Interviewer: The target is a Deinococcus carboxymuconolactone decarboxylase family protein: MWESGGIRLTDRERHTIPLGMLAALGREKELGGHVRATANRGVSERDLSDVLQWVAIYAGVPAALGAFNTARRVYTEKPEG

The starting antibody Fv is: VH: QVQLQQSGPELVRPGVSVKISCKGSGYSESKHQSHWVKQSHAKSLEWIGVFVPHLELSNYNQKFKGRATMTVDKSSSTAYMELARLTSEDSAIYYCARGSSFTLFVFYMDYWGQGTSVTVSS VL: DIVLTQSPASLAVSLGQRATISCRASESLVYQGFNLLNWFQQKPGQPPKLLISADNKLQSGVPARFIGSGSGTDFSLNIHPVEEDDTAMYFCQQGLFLPYTFGGGTKLEIK

Folding the sequences together gives this model.
Amino acid sequence: MWESGGIRLTDRERHTIPLGMLAALGREKELGGHVRATANRGVSERDLSDVLQWVAIYAGVPAALGAFNTARRVYTEKPEG
Amino acid sequence: QVQLQQSGPELVRPGVSVKISCKGSGYSESKHQSHWVKQSHAKSLEWIGVFVPHLELSNYNQKFKGRATMTVDKSSSTAYMELARLTSEDSAIYYCARGSSFTLFVFYMDYWGQGTSVTVSS
Amino acid sequence: DIVLTQSPASLAVSLGQRATISCRASESLVYQGFNLLNWFQQKPGQPPKLLISADNKLQSGVPARFIGSGSGTDFSLNIHPVEEDDTAMYFCQQGLFLPYTFGGGTKLEIK
Repeated sequence: MWESGGIRLTDRERHTIPLGMLAALGREKELGGHVRATANRGVSERDLSDVLQWVAIYAGVPAALGAFNTARRVYTEKPEG
Repeated sequence: QVQLQQSGPELVRPGVSVKISCKGSGYSESKHQSHWVKQSHAKSLEWIGVFVPHLELSNYNQKFKGRATMTVDKSSSTAYMELARLTSEDSAIYYCARGSSFTLFVFYMDYWGQGTSVTVSS
Repeated sequence: DIVLTQSPASLAVSLGQRATISCRASESLVYQGFNLLNWFQQKPGQPPKLLISADNKLQSGVPARFIGSGSGTDFSLNIHPVEEDDTAMYFCQQGLFLPYTFGGGTKLEIK
């Protein structure tokens, strides 16, 4: 189904695509920063889990595992207080 | 209780296909992967592949690619594995197994079905 | 594909003694601090049962006398003290690279 107005990525897609790419490339610091920046901006932990399952299938389990560990650290960080 | 119930034994001739079912209960299928494993004898376990139903993603062991097809009927929580062009080498017990949790990216095979015996004889 | 070599192929151990089952991987199974080797027990007529998951983590409901150890390419499953209920096939399985692969199994008998 092709829309006559061209191709438009949703905000969720614009945030999840970089997450998948950074995870697949093993860019852990950049991934962590991006996970932190998109928290509460329409990218849920479930969305990221789905992204990382794609990474595991197409880029390999090691990349997905590394990204999962990075994301888990971000989600378990306490705000400074 | 997590349970995986597989279809009954199959006795078939060479050259046909077999389709094995695996009905899951006691967990949310949308959050788990389905694995299939072949056991041709007591010391031989071979991973056939994994299917992620809610993403429609699969990965097949190359040994089975092109002959094995994994699907899931989400409405009945039933996974299927069809194996085509059977030979005597395909006589085995076939298991379905659940992947652990979608929040864990190491795909543990934590709960297994009882197995389906397939016998290919001429 | 990663080859897992188990030894011994079979093992007879007196009740109350120690059983040691080895698994060697053709490539390292350590990634970013995780050891992605699992151990399964399979009793006659039953499906495999997960005993120990990655990083030698004992699964719920599995007795503490089952101890996984090792990292990299060399792993062990120790059972001490061995009980009659431990008669089974034991398999290692790697979960780091697709396709997943299993070891050739070790048959444990009590004698």

How does it sit?

Designer: Mostly against the target's helices. Numbering each chain sequentially, the heavy loops cover target S49 to I57 and F68, while the light loops gather around target V61, P62 and L65. All structures and shifts in binding here are predictions, not measurements.

Interviewer: Take heavy L57->A/light D55->G. The CDR-H2 leucine rests on target W54 and I57; the CDR-L2 aspartate has no steady partner. Does binding stay intact?

Designer: Yes, predicted binding is essentially untouched, so the parent sequence stays. Alanine meets target Y58, and heavy N59 hydrogen-bonds to the target I57 backbone, but heavy Q33 loses its bond to target Q53. Gains and losses may cancel.

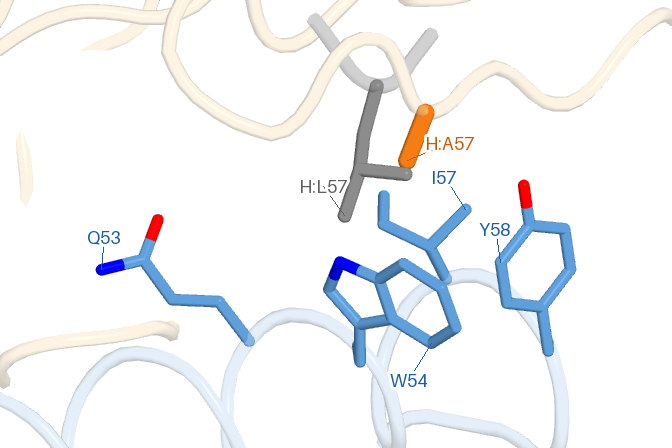
Heavy L57->A, old side chain gray and new orange, with target Q53, W54, I57 and Y58 in blue. Here and below, any dashes link polar atoms that lie close in one sampled model; the description keeps to bonds found in a majority of the models.

Interviewer: In heavy Q33->L/heavy F105->M/light Q32->H, the glutamines hydrogen-bond to target Q53 and E28 respectively, and the CDR-H3 phenylalanine touches target S49, L52, Q53 and F68. What happens to expected affinity?

Designer: It decreases, and no reliable pose emerges. Losing a hydrogen-bonding amide or a broad aromatic ring could be responsible.

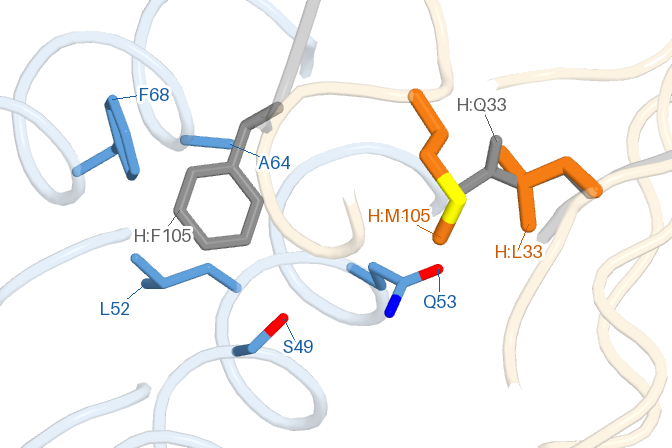
Heavy F105->M/Q33->L overlaid on the earlier pose, near target Q53 and F68.

Interviewer: Heavy L55->I/light F97->K alters a CDR-H2 contact with target D50 and W54, and a CDR-L3 contact with target P62. Does it improve binding?

Designer: No, predicted binding is far worse, with placement uncertain. Lysine may cover the nonpolar proline poorly, though its effect isn't isolated.

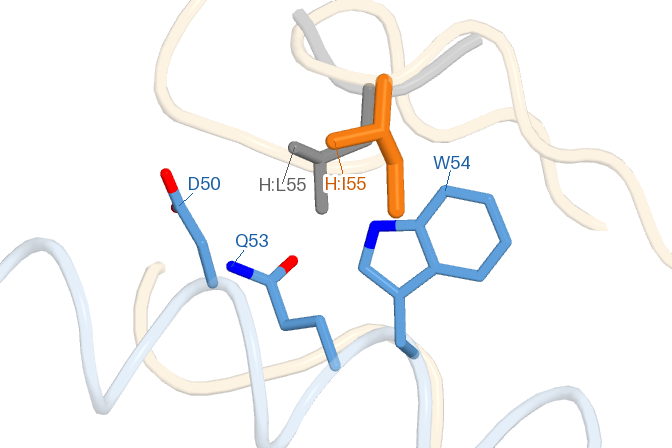
Heavy L55->I overlaid on the earlier pose, near target D50 and W54.

Interviewer: Heavy S58 grazes target I57, and light Q32 bonds to target E28. Could heavy L55->I/heavy S58->E/light Q32->D boost binding?

Designer: No, it is expected to reduce it. The pose is unresolved, but aspartate might repel target E28.

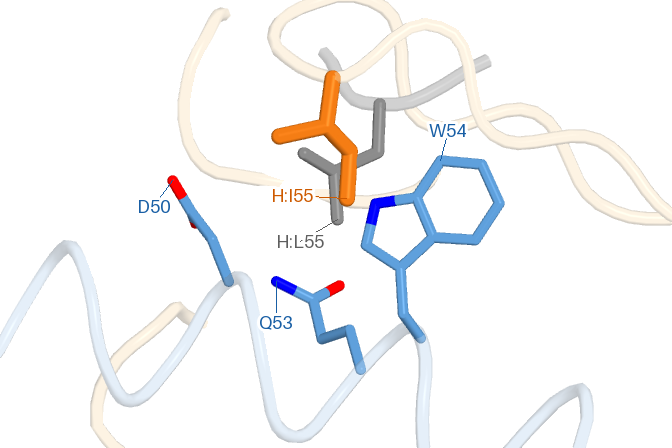
Heavy L55->I beside target D50, Q53 and W54.

Interviewer: Heavy L55->I/L57->A/T103->A replaces both leucines on target W54, plus a CDR-H3 threonine without lasting contacts. Would binding be worse or better?

Designer: Worse, as modelled, with no dependable structure. The alanine at heavy 57 is tolerated in the first round, so suspicion leans toward the other changes.

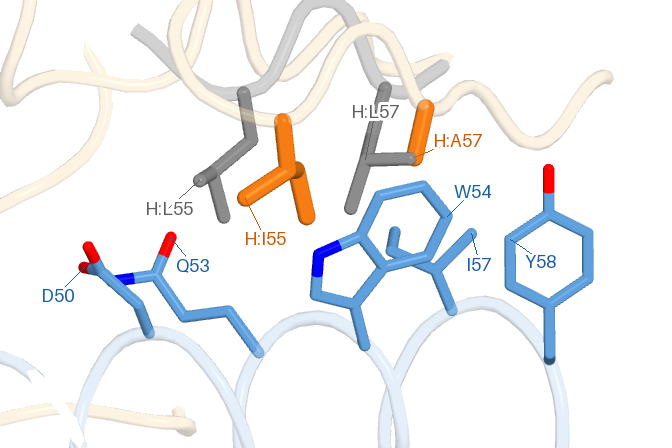
Heavy L55->I/L57->A beside target D50, W54 and Y58.

Interviewer: Heavy Q33->S/L57->Y/F105->H changes residues touching target Q53, W54 and F68. Does binding survive intact?

Designer: No, it is predicted to suffer badly, and the pose is unclear. Histidine may be too polar for the patch around target L52 and F68.

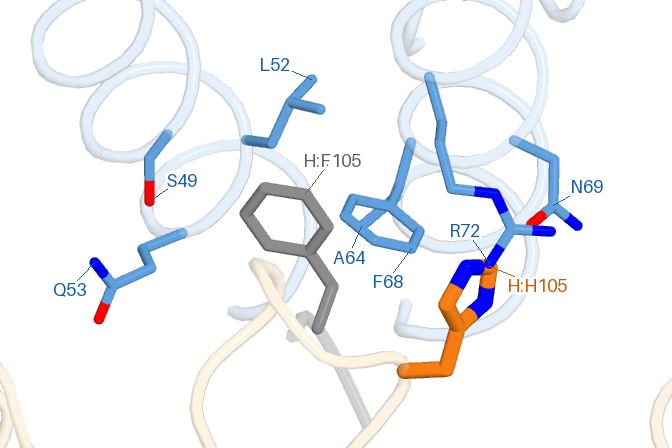
Heavy F105->H overlaid on the earlier pose, near target L52 and F68.

Interviewer: In CDR-L1, light Y31 lies on target P62 and light Q32 bonds to target E28. What affinity shift is expected for light Y31->F/Q32->H?

Designer: A large decrease. The tyrosine hydroxyl or glutamine amide may matter, but there is no trustworthy pose to consult.

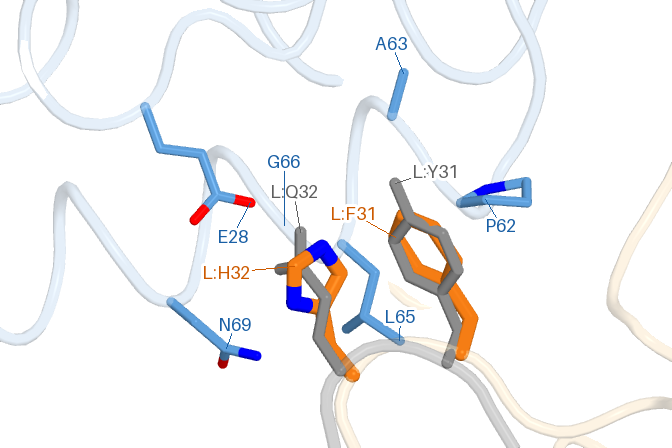
Light Y31->F/Q32->H beside target E28, P62 and L65.

Interviewer: Heavy V52->N/heavy F105->L/light Y31->I replaces a valine brushing target Q53 and the rings on target F68 and P62. Does binding improve?

Designer: No, it computes as far worse, without a settled pose. Branched side chains may not reproduce the rings' flat packing surfaces.

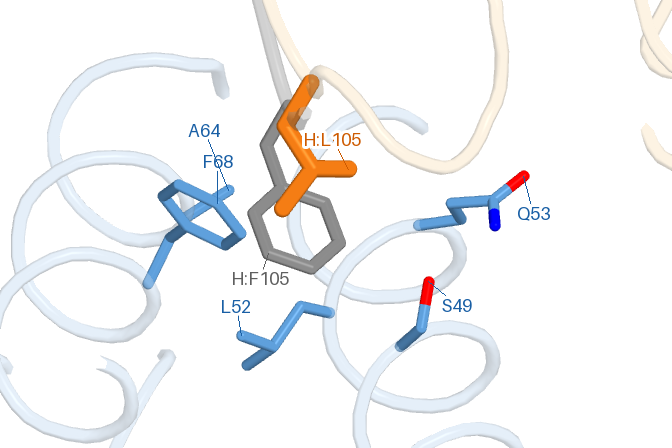
Heavy F105->L beside target L52, Q53 and F68.

Interviewer: Heavy L55->N/T103->D/L104->D changes that free threonine and leucines on target W54 and F68. Could it strengthen binding?

Designer: No, predicted binding falls sharply. The new contacts are uncertain, but polar groups probably cover those aromatics poorly.

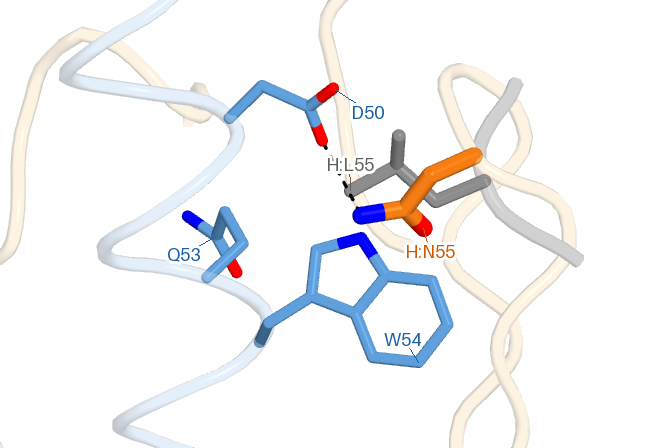
Heavy L55->N beside target D50, Q53 and W54.

Interviewer: Heavy F102 leans on target R46 and S49. Would heavy L55->M/F102->Y/F105->L, which also alters the target W54 and F68 contacts, bind worse or better?

Designer: Worse, by prediction, with no clear placement. These changes stay largely hydrophobic, suggesting that shape matters too.

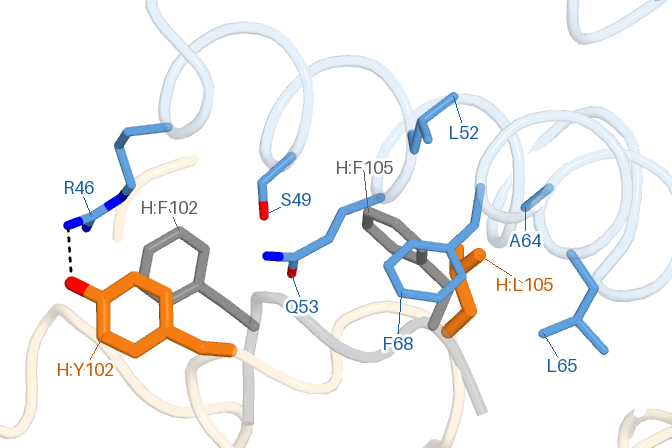
Heavy F105->L/F102->Y beside target R46, S49 and F68.

Interviewer: Does heavy L55->S/L57->I/F105->T, again at the contacts with target W54, I57 and F68, leave binding intact?

Designer: No, it impairs modelled binding. The geometry is doubtful, but small polar residues could leave nonpolar surface uncovered.

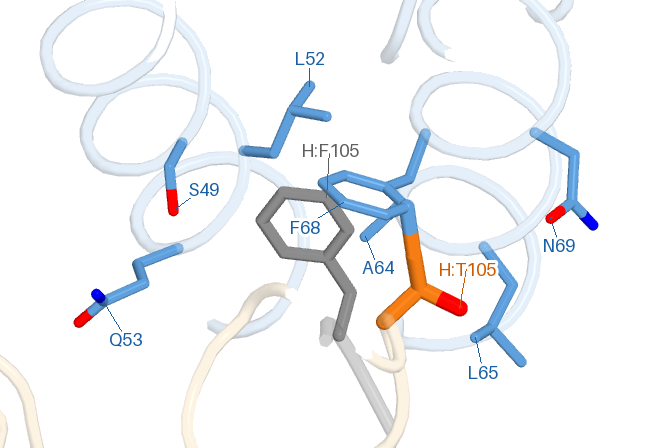
Heavy F105->T beside target L52, L65 and F68.

Interviewer: Heavy L55->I/heavy F102->R/light F34->T alters contacts with target W54 and R46, plus a CDR-L1 ring on target L65 and N69. What is expected of affinity?

Designer: A decrease, with no convincing pose. Arginine might repel target R46, and threonine offers less packing surface.

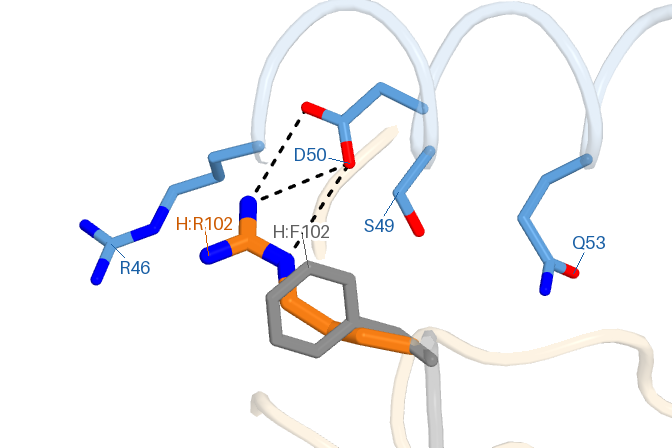
Heavy F102->R beside target R46, S49 and D50.

Interviewer: Heavy L57->A/heavy S58->E/light F97->Y changes the CDR-H2 pair by target W54 and I57, and the ring on target P62. Does it improve binding?

Designer: Yes, predicted binding improves, and this becomes the parent sequence. Alanine touches target I57 and Y58, the glutamate's backbone hydrogen-bonds to target Y58, and tyrosine stays on target P62. Heavy N59 bonds to the target I57 backbone, and light Q32 to target N69. A smaller side chain may let CDR-H2 settle closer, but the same alanine brings no gain in the first round, so its companions probably contribute.

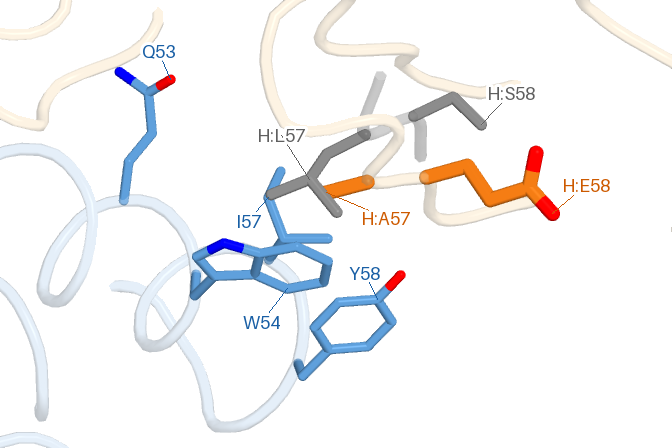
Heavy L57->A/S58->E beside target W54, I57 and Y58.

Interviewer: Heavy F107 now contacts target A56, I57 and V61. Light L36 skims target L65, and light L98 skims target A56 and I57. Could heavy F107->Y/light L36->Y/light L98->P boost binding?

Designer: Yes, it is expected to, and all three carry forward. Both tyrosines meet target V61, while proline reaches target Y58. Heavy V50 and N59 gain packing against target I57. Together these may outweigh the losses, which include heavy H54's bond to target D50 and heavy L55's contact with target W54.

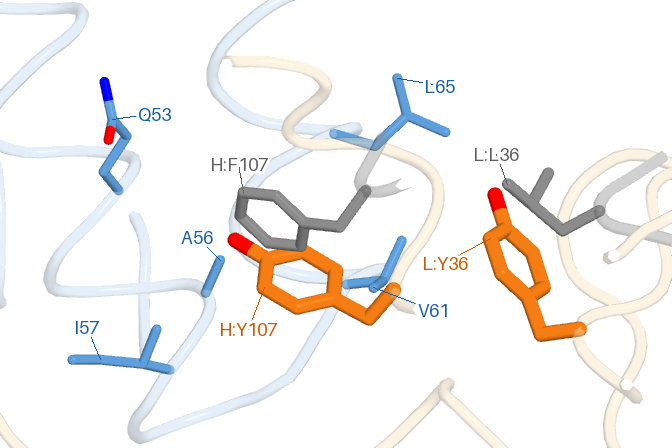
Heavy F107->Y/light L36->Y beside target A56, V61 and L65.

Interviewer: Heavy E58 and light P98 engage target Y58, and light Y97 covers target G60 and P62. Would heavy E58->D/light Y97->W/light P98->L be worse or better?

Designer: Far worse for predicted binding. Aspartate lacks the backbone bond, leucine shifts to target I57, and tryptophan keeps only target P62. Heavy N59 also leaves target Y58, so a looser hold on that ring is a plausible cause.

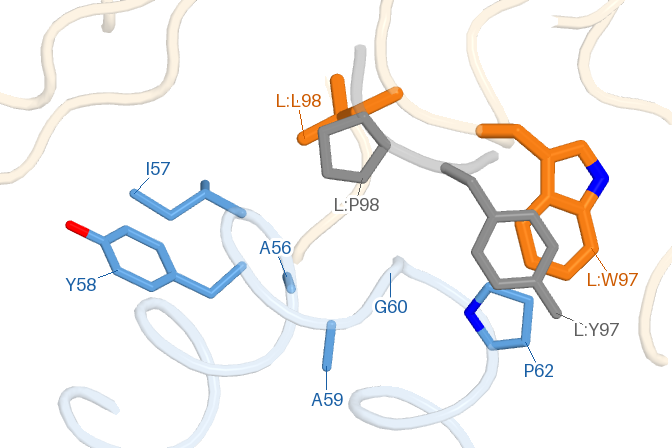
Light P98->L/Y97->W beside target I57, Y58 and P62.

Interviewer: Heavy H32, in CDR-H1, has no stable target contact, and light G95 just brushes target V61. Does heavy H32->D/light G95->H leave binding intact?

Designer: Yes, and computed binding improves, making this the parent sequence. Neither residue gains a contact, although heavy F105 picks up target Q53. The contacts don't really explain the gain.

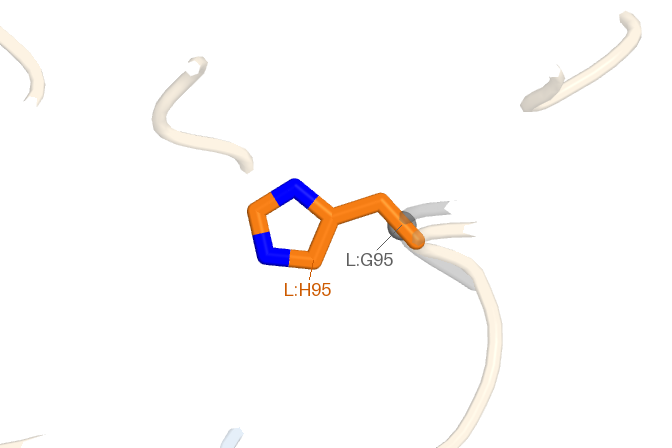
Light G95->H, with no target residue close enough to draw.

Interviewer: Heavy Q33 now grazes target Q53 and I57, and heavy F105 nestles among target L52, Q53, A56, A64, L65 and F68. Light Y31 covers target P62 and L65, bonding to the proline's backbone. What is expected for heavy Q33->L/heavy F105->L/light Y31->S?

Designer: A large drop in predicted affinity. Heavy L33 has no steady partner, heavy L105 scarcely reaches target L65, and serine touches target P62 without the bond. Emptying the phenylalanine's pocket probably contributes.

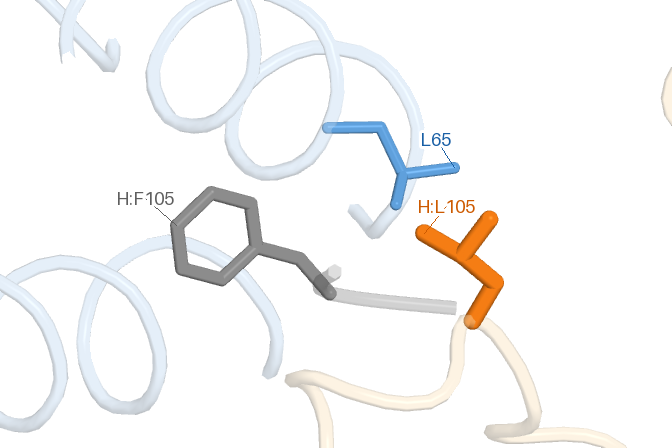
Heavy F105->L near target L65, with the old binder overlaid on the new pose.

Interviewer: Light Y31->K/Y36->V/P98->R replaces residues on target P62, V61 and Y58 respectively. Does it improve binding?

Designer: No, modelled binding is much worse. Arginine bonds to the backbone of target I57 and Y58, but heavy N59 loses its packing there. Lysine keeps the tyrosine's packing without its hydrogen bond, and valine only skims target L65. The new bonds apparently cannot repay those losses.

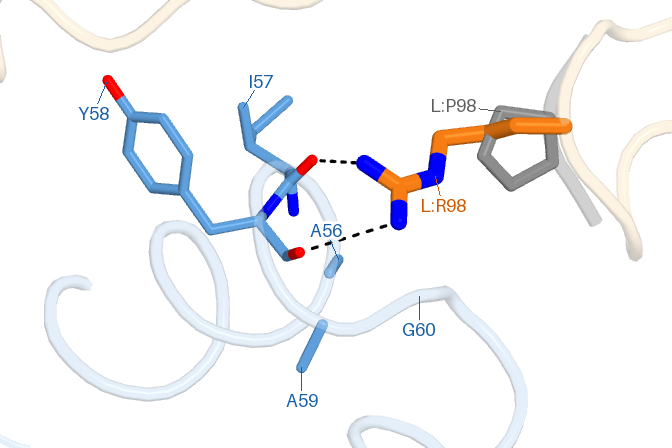
Light P98->R near target I57 and Y58, with the old binder overlaid on the new pose.

Interviewer: Which design is best overall?

Designer: The one carrying heavy H32->D/L57->A/S58->E/F107->Y and light L36->Y/G95->H/F97->Y/L98->P: VH: QVQLQQSGPELVRPGVSVKISCKGSGYSESKDQSHWVKQSHAKSLEWIGVFVPHLEAENYNQKFKGRATMTVDKSSSTAYMELARLTSEDSAIYYCARGSSFTLFVYYMDYWGQGTSVTVSS VL: DIVLTQSPASLAVSLGQRATISCRASESLVYQGFNYLNWFQQKPGQPPKLLISADNKLQSGVPARFIGSGSGTDFSLNIHPVEEDDTAMYFCQQHLYPPYTFGGGTKLEIK

It is predicted to bind far better than the start, with moderate confidence in the interface.

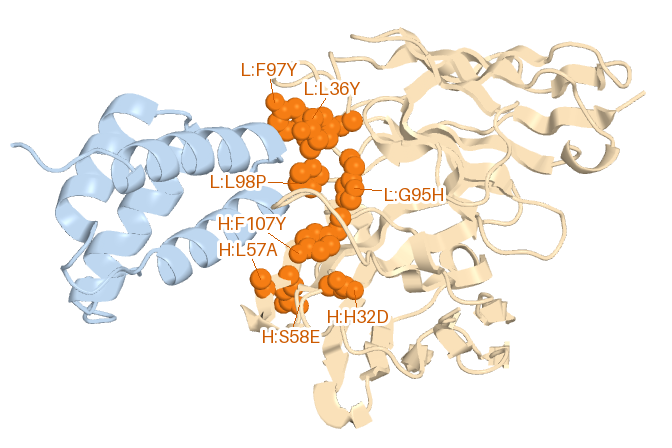
The final complex, target pale blue and binder pale orange, with changed side chains as orange spheres.

Interviewer: What does this target want from a binder?

Designer: The predictions favor close nonpolar packing supported by backbone hydrogen bonds. They favor phenylalanine at heavy 105 among target L52, A56, L65 and F68, with leucines at heavy 104 and 55. Along target W54 to Y58, they favor small heavy A57, heavy E58 and N59 with their hydrogen bonds, and compact light P98. Around target V61 and P62, they favor tyrosines at light 31, 36 and 97, with light L96 pairing backbone to backbone.

They discourage replacing heavy F105, heavy L55 or light Y31, even conservatively, putting charge on nonpolar contacts, and loosening the hold on target Y58. Every round combines changes, so each single-position preference remains an inference.